# Reshaping a minibinder for GrpE

The target is protein GrpE from Bacteroidota.

Target sequence: MKEEFTEKEFDNGQPAEADNMTNNQPEETAEAESSDNLTDWEAKYNELNDSYLRLNAEFDNYRKRTLKEKAELLKSGSERVLIDIISVVDDFERALENISKTEDIEAVKEGVDLIYSKFTTFLTRHGVKEIETIGHTFDTDKHEAITTVPAQSEDDKDKIVDSVQRGYTLDDKVIRYPKVIVAK

Starting binder: SPEPDEVPQKLKKLRRPLRALLRFLEDAADDDDDPHGDSDDDVPEEAITMMIEMFDVLRKLLKLLEKAA

Here is the predicted structure of the unmutated complex.
Amino acid sequence: MKEEFTEKEFDNGQPAEADNMTNNQPEETAEAESSDNLTDWEAKYNELNDSYLRLNAEFDNYRKRTLKEKAELLKSGSERVLIDIISVVDDFERALENISKTEDIEAVKEGVDLIYSKFTTFLTRHGVKEIETIGHTFDTDKHEAITTVPAQSEDDKDKIVDSVQRGYTLDDKVIRYPKVIVAK
Amino acid sequence: SPEPDEVPQKLKKLRRPLRALLRFLEDAADDDDDPHGDSDDDVPEEAITMMIEMFDVLRKLLKLLEKAA
Repeated sequence: MKEEFTEKEFDNGQPAEADNMTNNQPEETAEAESSDNLTDWEAKYNELNDSYLRLNAEFDNYRKRTLKEKAELLKSGSERVLIDIISVVDDFERALENISKTEDIEAVKEGVDLIYSKFTTFLTRHGVKEIETIGHTFDTDKHEAITTVPAQSEDDKDKIVDSVQRGYTLDDKVIRYPKVIVAK
Repeated sequence: SPEPDEVPQKLKKLRRPLRALLRFLEDAADDDDDPHGDSDDDVPEEAITMMIEMFDVLRKLLKLLEKAA
């Protein structure tokens, strides 16, 4: 489904359905928008594009400020990590820009998949590991129980049966506890 | 709470974590005139934590895109 989104409300950025030359047609323009596909998709696409533009402007402001600050951060012992983070953020911003240019869901999936892979590579490179949960015994030093369910057998008591949110360690220090459901 | 089933909603949810990360990086640059123990250990860990939050959102978005595709 390619579609350049031909309803074109955003062809002009804000076509208002053709108010270029005229005060036109508040009604016909509104009707075209409201009757056609006041589908959630079109409205949500416009919201996404607006949010992207705002985020991009904020990122550009960050870049301007950080050229000087990058030189200062280079003297810290964490310079390598910060450089890698900045690189991932740059790739992420570029991917969001490309995603806003396409209506092809498969292309969007590929762009997001690429970003996800870059995050995974970054996290692994810097010593981040996921904390094992399902099937393991609950450990208050490693896990956060959000609720319990009845154990189905004695062997299941105190074991984690489900994970609602994943948790991670950085160099063996817990930086986010997984949220789990424990059998009792 | 359940998520919407739409791709634009999940993409919009990335805006907030990204802003938080950018603000955190900006604040870390300003802390150069502070006690320096802070600038080496805490900054990378907190930035990594923010990236993990974005990672969760990306994972959920990929699951949504798998269904849509």

Every structure and binding effect described here is computed, not measured.

## 1. p.Leu11Ile and p.Arg15Tyr

In the binder's first helix, Leu11 rests against target Leu96, while Arg15 grazes target Leu55. At first pass, this pair is predicted to hurt binding, so the starting binder remains the parent sequence.

The mutant cannot be placed reliably on the target. Isoleucine's branching or tyrosine's bulk may fit poorly, but their effects cannot be separated.

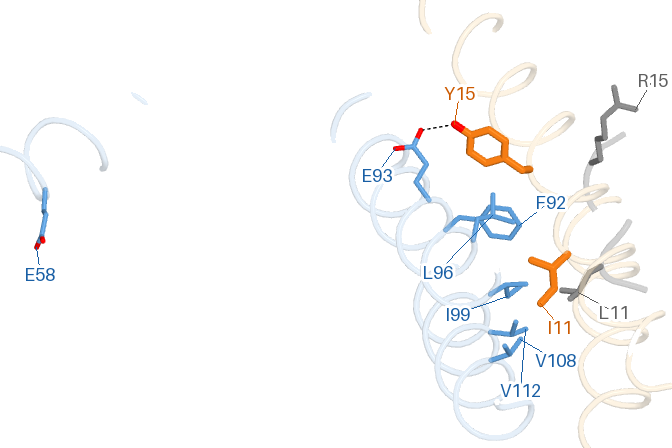
Substitutions p.Leu11Ile and p.Arg15Tyr, with old side chains gray, new ones orange, and target residues including Phe92, Glu93 and Leu96 blue. Only one of the repeated predictions is pictured each time, with dashes for its possible hydrogen bonds; some don't hold up in repeat predictions, and the text doesn't count them.

## 2. p.Pro8Phe and p.Met54Tyr

Binder Pro8, in the first helix, makes no lasting contact, and Met54, in the second, touches target Phe119. With both substitutions, engagement is expected to improve, and they enter the parent sequence.

Phe8 reaches target Leu96, Ile99 and Ser100, while Tyr54 retains target Phe119. Binder Pro4 gains target Glu103 and Ile105, and binder Val7 gains target Val108. Covering more hydrophobic surface plausibly helps, though either substitution could be responsible.

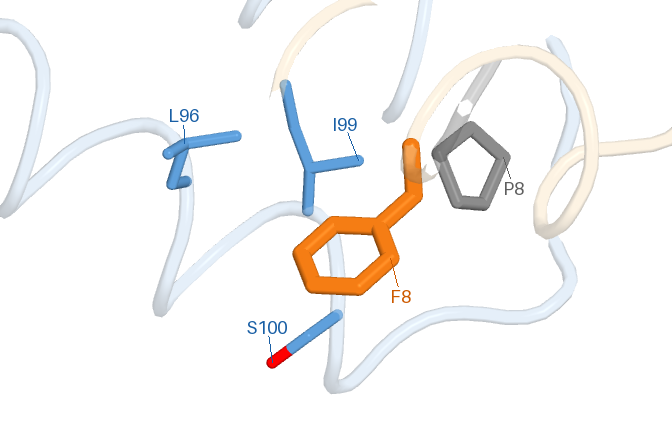
Substitution p.Pro8Phe beside target Leu96, Ile99 and Ser100, with the old binder overlaid on the new pose.

## 3. p.Leu22Met and p.Arg59Lys

Binder Leu22, in the first helix, now lies against target Ile85, Ile86 and Val89. Arg59, in the second, hydrogen-bonds to target Tyr116 and Tyr168. Put simply, this mutant is predicted to stick far less tightly, and it is dropped.

No dependable bound structure emerges. Lysine keeps the charge but may miss arginine's hydrogen bonds, and flexible methionine may fit less snugly than leucine.

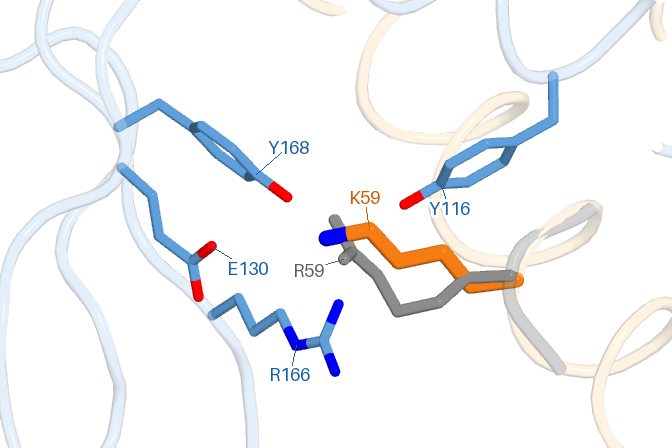
Substitution p.Arg59Lys among target Tyr116, Glu130, Arg166 and Tyr168.

## 4. p.Leu22Asp and p.Leu65Val

Binder Leu22 covers that same hydrophobic patch, while Leu65, late in the second helix, meets target Ile105, Val108, Lys109 and Val112. Relative to the parent sequence, the modelled association weakens sharply, and neither substitution is kept.

The mutant's placement is uncertain. Burying aspartate's charge is probably costly, and valine may lack leucine's reach.

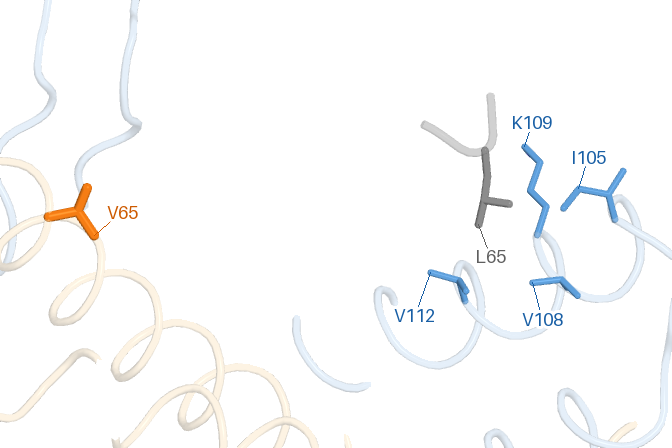
Substitution p.Leu65Val overlaid on the parent pose, with target Ile105, Val108, Lys109 and Val112.

## 5. p.Phe8Leu and p.Leu22Ala

Binder Phe8 covers target Leu96, Ile99 and Ser100, and binder Leu22 sits on the patch around target Ile86. Against the parent sequence, predicted binding is judged far worse, so the parent stays.

No contacts can be assigned confidently. Both replacements are hydrophobic but smaller, suggesting that filling the space matters at one or both sites.

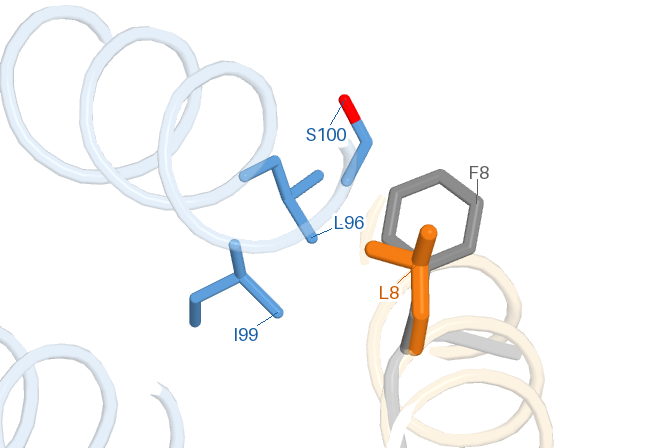
Substitution p.Phe8Leu overlaid on the parent pose, with target Leu96, Ile99 and Ser100.

## 6. p.Glu3Asp and p.Leu11Phe

Glu3, in the binder's opening loop, brushes target Ile105, while Leu11 contacts target Leu96. This mutant is computed to bind much worse and is discarded.

Its binding arrangement is unresolved. Since Glu3 is peripheral, a shape mismatch at position 11 seems likelier, consistent with the earlier isoleucine mutant.

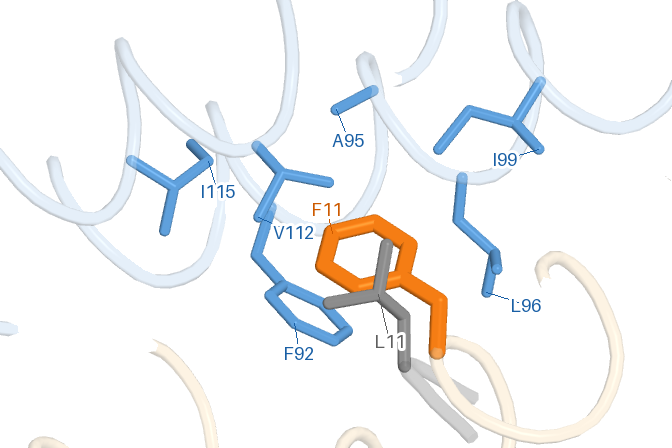
Substitution p.Leu11Phe near target Phe92, Leu96, Ile99 and Ile115.

## 7. p.Thr49Met and p.Leu58Ile

In the binder's second helix, Thr49 skims target Ile175, and Leu58 nestles against target Ile115, Tyr116 and Phe119. In the prediction, the pair seems to help binding, and both are carried forward.

The new side chains keep the same partners. Elsewhere, binder Asp56 gains a hydrogen bond to target Tyr168. Binder Arg59 gains a salt bridge to target Glu130 but loses its hydrogen bond to target Tyr116, and binder Ile52 leaves target Ile175. The helix may settle differently, though the contacts do not reveal which substitution matters.

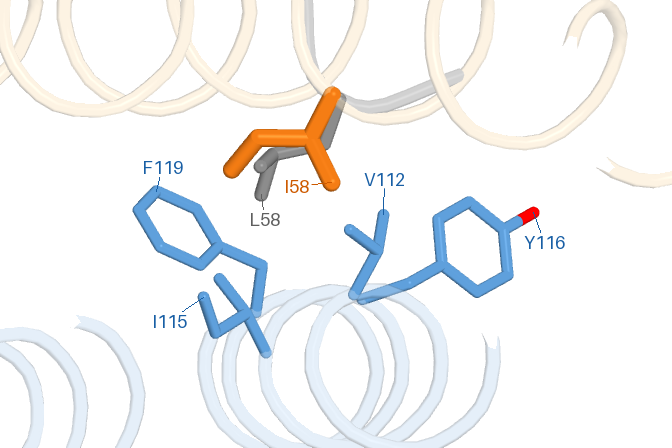
Substitution p.Leu58Ile against target Val112, Ile115, Tyr116 and Phe119.

## 8. p.Met51Tyr and p.Arg59Val

Binder Met51, in the second helix, lies among target Ile85, Val88, Phe119 and Phe122, while Arg59 bonds with target Glu130 and Tyr168. If the binder takes on this pair, engagement is expected to be severely impaired, so the parent sequence stands.

No convincing complex is found. Tyrosine may be too rigid and polar for methionine's pocket, and valine cannot reproduce arginine's polar bonds.

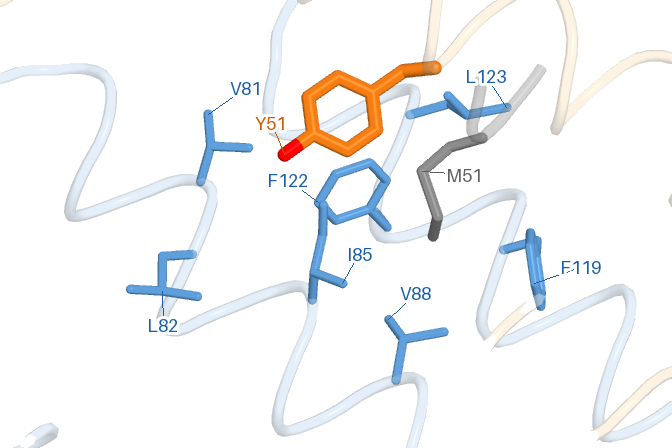
Substitution p.Met51Tyr overlaid on the parent pose, with target Ile85, Val88, Phe119 and Phe122.

## 9. p.Gly37Pro and p.Leu61Ile

Neither Gly37, in the binder's connecting loop, nor Leu61, in its second helix, consistently touches the target in the current parent. In short, the mutant is modelled as sticking more tightly, and it becomes the parent sequence.

Ile61 meets target Val112, as leucine does in the starting binder. Pro37 makes no steady contact but might stiffen the loop. Either effect could outweigh the new proximity of two negative charges, binder Glu66 and target Asp113.

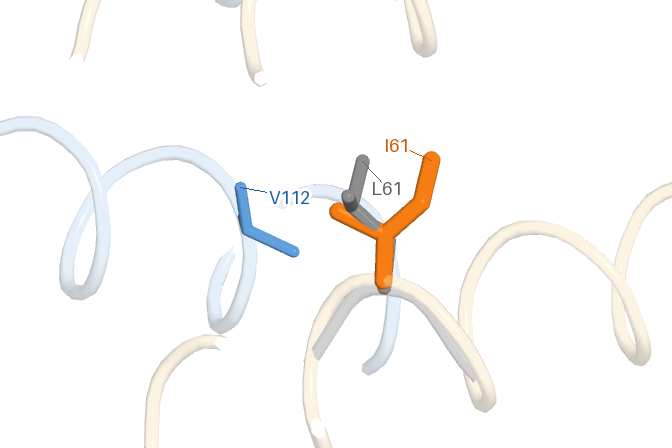
Substitution p.Leu61Ile beside target Val112.

## 10. p.Met51Ser and p.Ala69Gln

Binder Met51 fills its hydrophobic pocket, while the terminal Ala69 only just reaches target Glu106. Compared with the parent sequence, the predicted association is greatly weakened, and the pair is set aside.

The mutant has no trustworthy pose. Small, polar serine probably leaves the pocket unfilled, although glutamine may contribute.

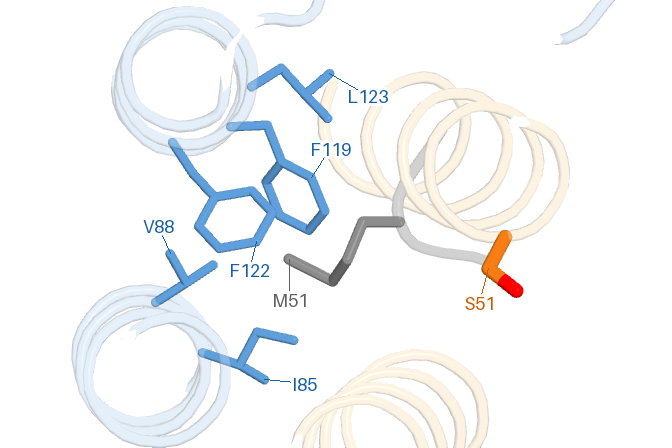
Substitution p.Met51Ser overlaid on the parent pose, with target Ile85, Val88, Phe119 and Phe122.

## 11. p.Arg15Tyr and p.Ala69Gln

Binder Arg15 now forms a salt bridge with target Glu93, and Ala69 lightly touches target Glu106. The mutant's computed binding is judged far worse than the parent's, and neither change survives.

Its contacts remain uncertain. Losing the salt bridge may contribute, but mutant 1 also fares worse with no such bridge to lose, so the ring itself may be unsuitable. Neither mutant isolates tyrosine.

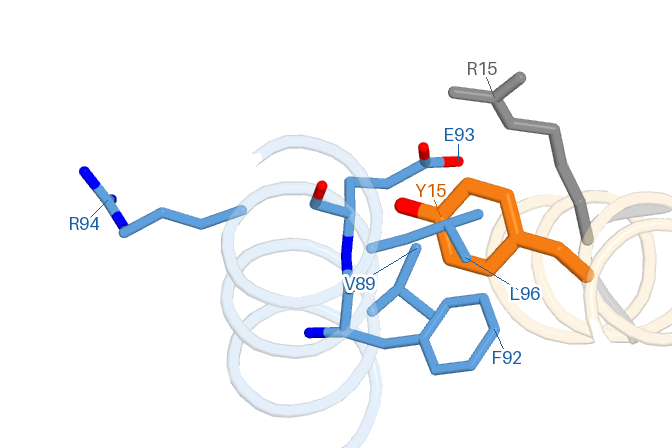
Substitution p.Arg15Tyr overlaid on the parent pose, with target Phe92, Glu93 and Leu96.

## 12. p.Pro4Tyr and p.Leu11Lys

Pro4 opens the binder's first helix against target Glu103, Ile105 and Val108, while Leu11 touches target Leu96 and Ile115. This mutant is expected to bind far worse, leaving the parent sequence unchanged.

It finds no well-defined position. Lysine brings charge into a nonpolar site that seems to prefer leucine, and replacing proline may disturb the start of the helix.

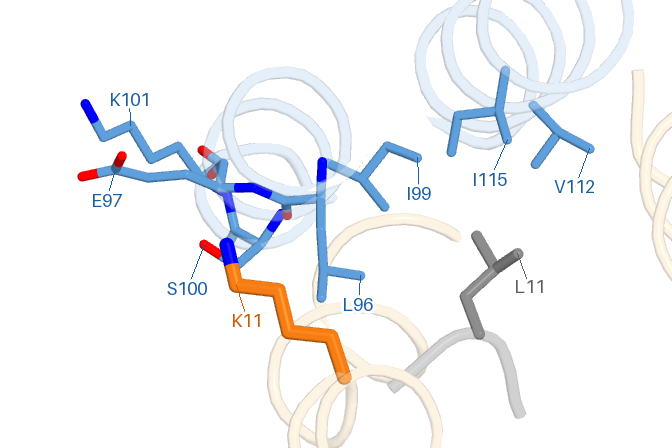
Substitution p.Leu11Lys overlaid on the parent pose, with target Leu96, Ile99, Val112 and Ile115.

## 13. p.Glu26Ala and p.Met51Ser

Binder Glu26, in the first helix, leans on target Leu82, and Met51 occupies the pocket beside target Phe122. On a quick reading, the prediction is that binding suffers badly, so the mutant is dropped.

No reliable interface is available. Serine at position 51 now accompanies a large loss with different partners, which implicates it without clearing alanine.

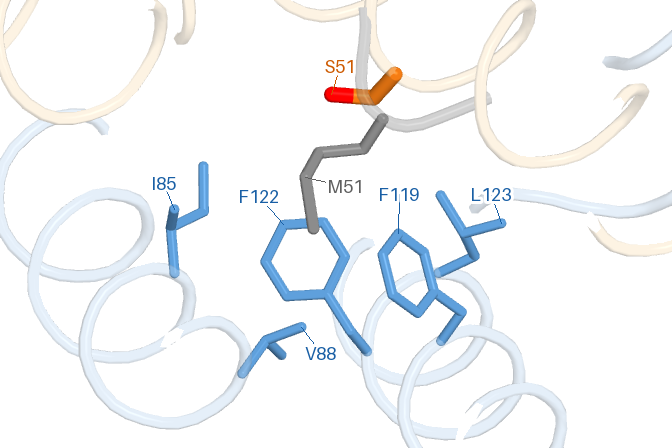
Substitution p.Met51Ser overlaid on the parent pose, near target Val88, Phe119, Phe122 and Leu123.

## 14. p.Glu26Phe and p.Tyr54Asp

Binder Glu26 contacts target Leu82, while binder Tyr54 lies against target Phe119. With these substitutions, modelled engagement is strongly impaired, and the parent sequence is retained.

The complex cannot be modelled with confidence. Aspartate puts a charge where tyrosine or methionine offers nonpolar surface, a likely penalty, and phenylalanine may crowd its neighbours.

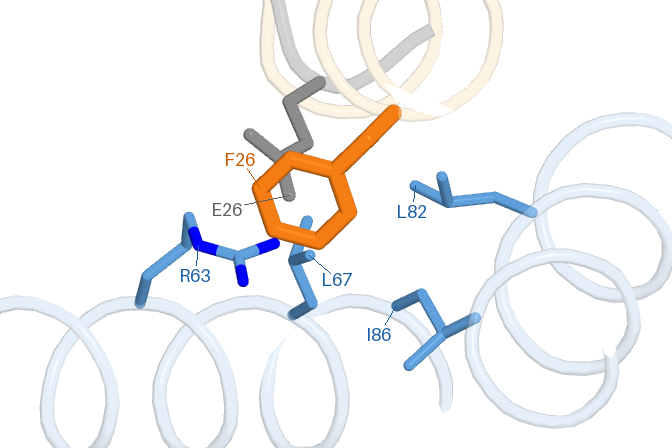
Substitution p.Glu26Phe overlaid on the parent pose, with target Arg63, Leu67, Leu82 and Ile86.

## 15. p.Arg15Trp and p.Asp30Pro

Binder Arg15 pairs with target Glu93, whereas Asp30, late in the first helix, has no stable target partner. Simply stated, the mutant is predicted to hold on far less tightly, and it is not kept.

Its docking is unclear. Tryptophan, like tyrosine, may be an awkward replacement for flexible, charged arginine, and proline may distort the helix.

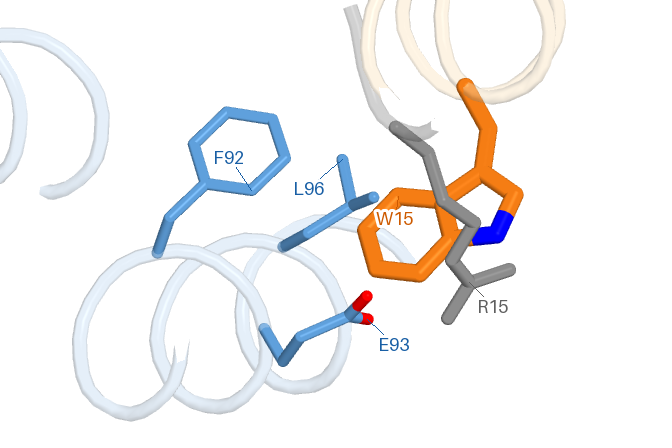
Substitution p.Arg15Trp overlaid on the parent pose, with target Phe92, Glu93 and Leu96.

## What this target wants from a binder

The best design is mutant 9, predicted to bind far better than the start, with a confidently modelled interface. It carries p.Pro8Phe, p.Gly37Pro, p.Thr49Met, p.Met54Tyr, p.Leu58Ile and p.Leu61Ile.

Final binder: SPEPDEVFQKLKKLRRPLRALLRFLEDAADDDDDPHPDSDDDVPEEAIMMMIEYFDVIRKILKLLEKAA

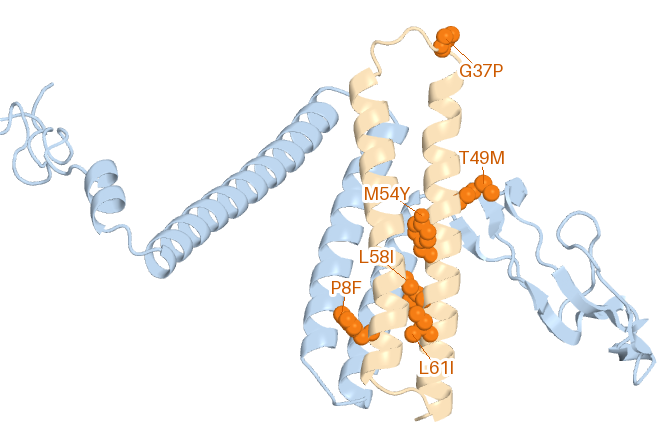
The final complex, with the target pale blue, the binder pale orange, and side chains that differ from the start as orange spheres.

The predictions favor a long hydrophobic face across both binder helices. On the first, Phe8 and Leu11 cover target Leu96, while Leu18 and Leu22 cover the area around target Val89. On the second, flexible Met51, aromatic Tyr54 and Phe55, and branched Ile58 surround target Phe119, while Ile61, Leu62 and Leu65 meet target Val112.

They also favor complementary charges alongside that face: binder Arg15 and Arg19 with target Glu93, binder Asp56 with target Arg176, and binder Arg59 with target Glu130.

Because the substitutions come in pairs, preferences at single positions are inferences. Within that limit, the predictions favor keeping the binder's leucines at 11 and 22, methionine at 51 and arginines at 15 and 59. They argue against shrinking its hydrophobic anchors, placing charges on its nonpolar face, or putting rings at 11, 15 or 51.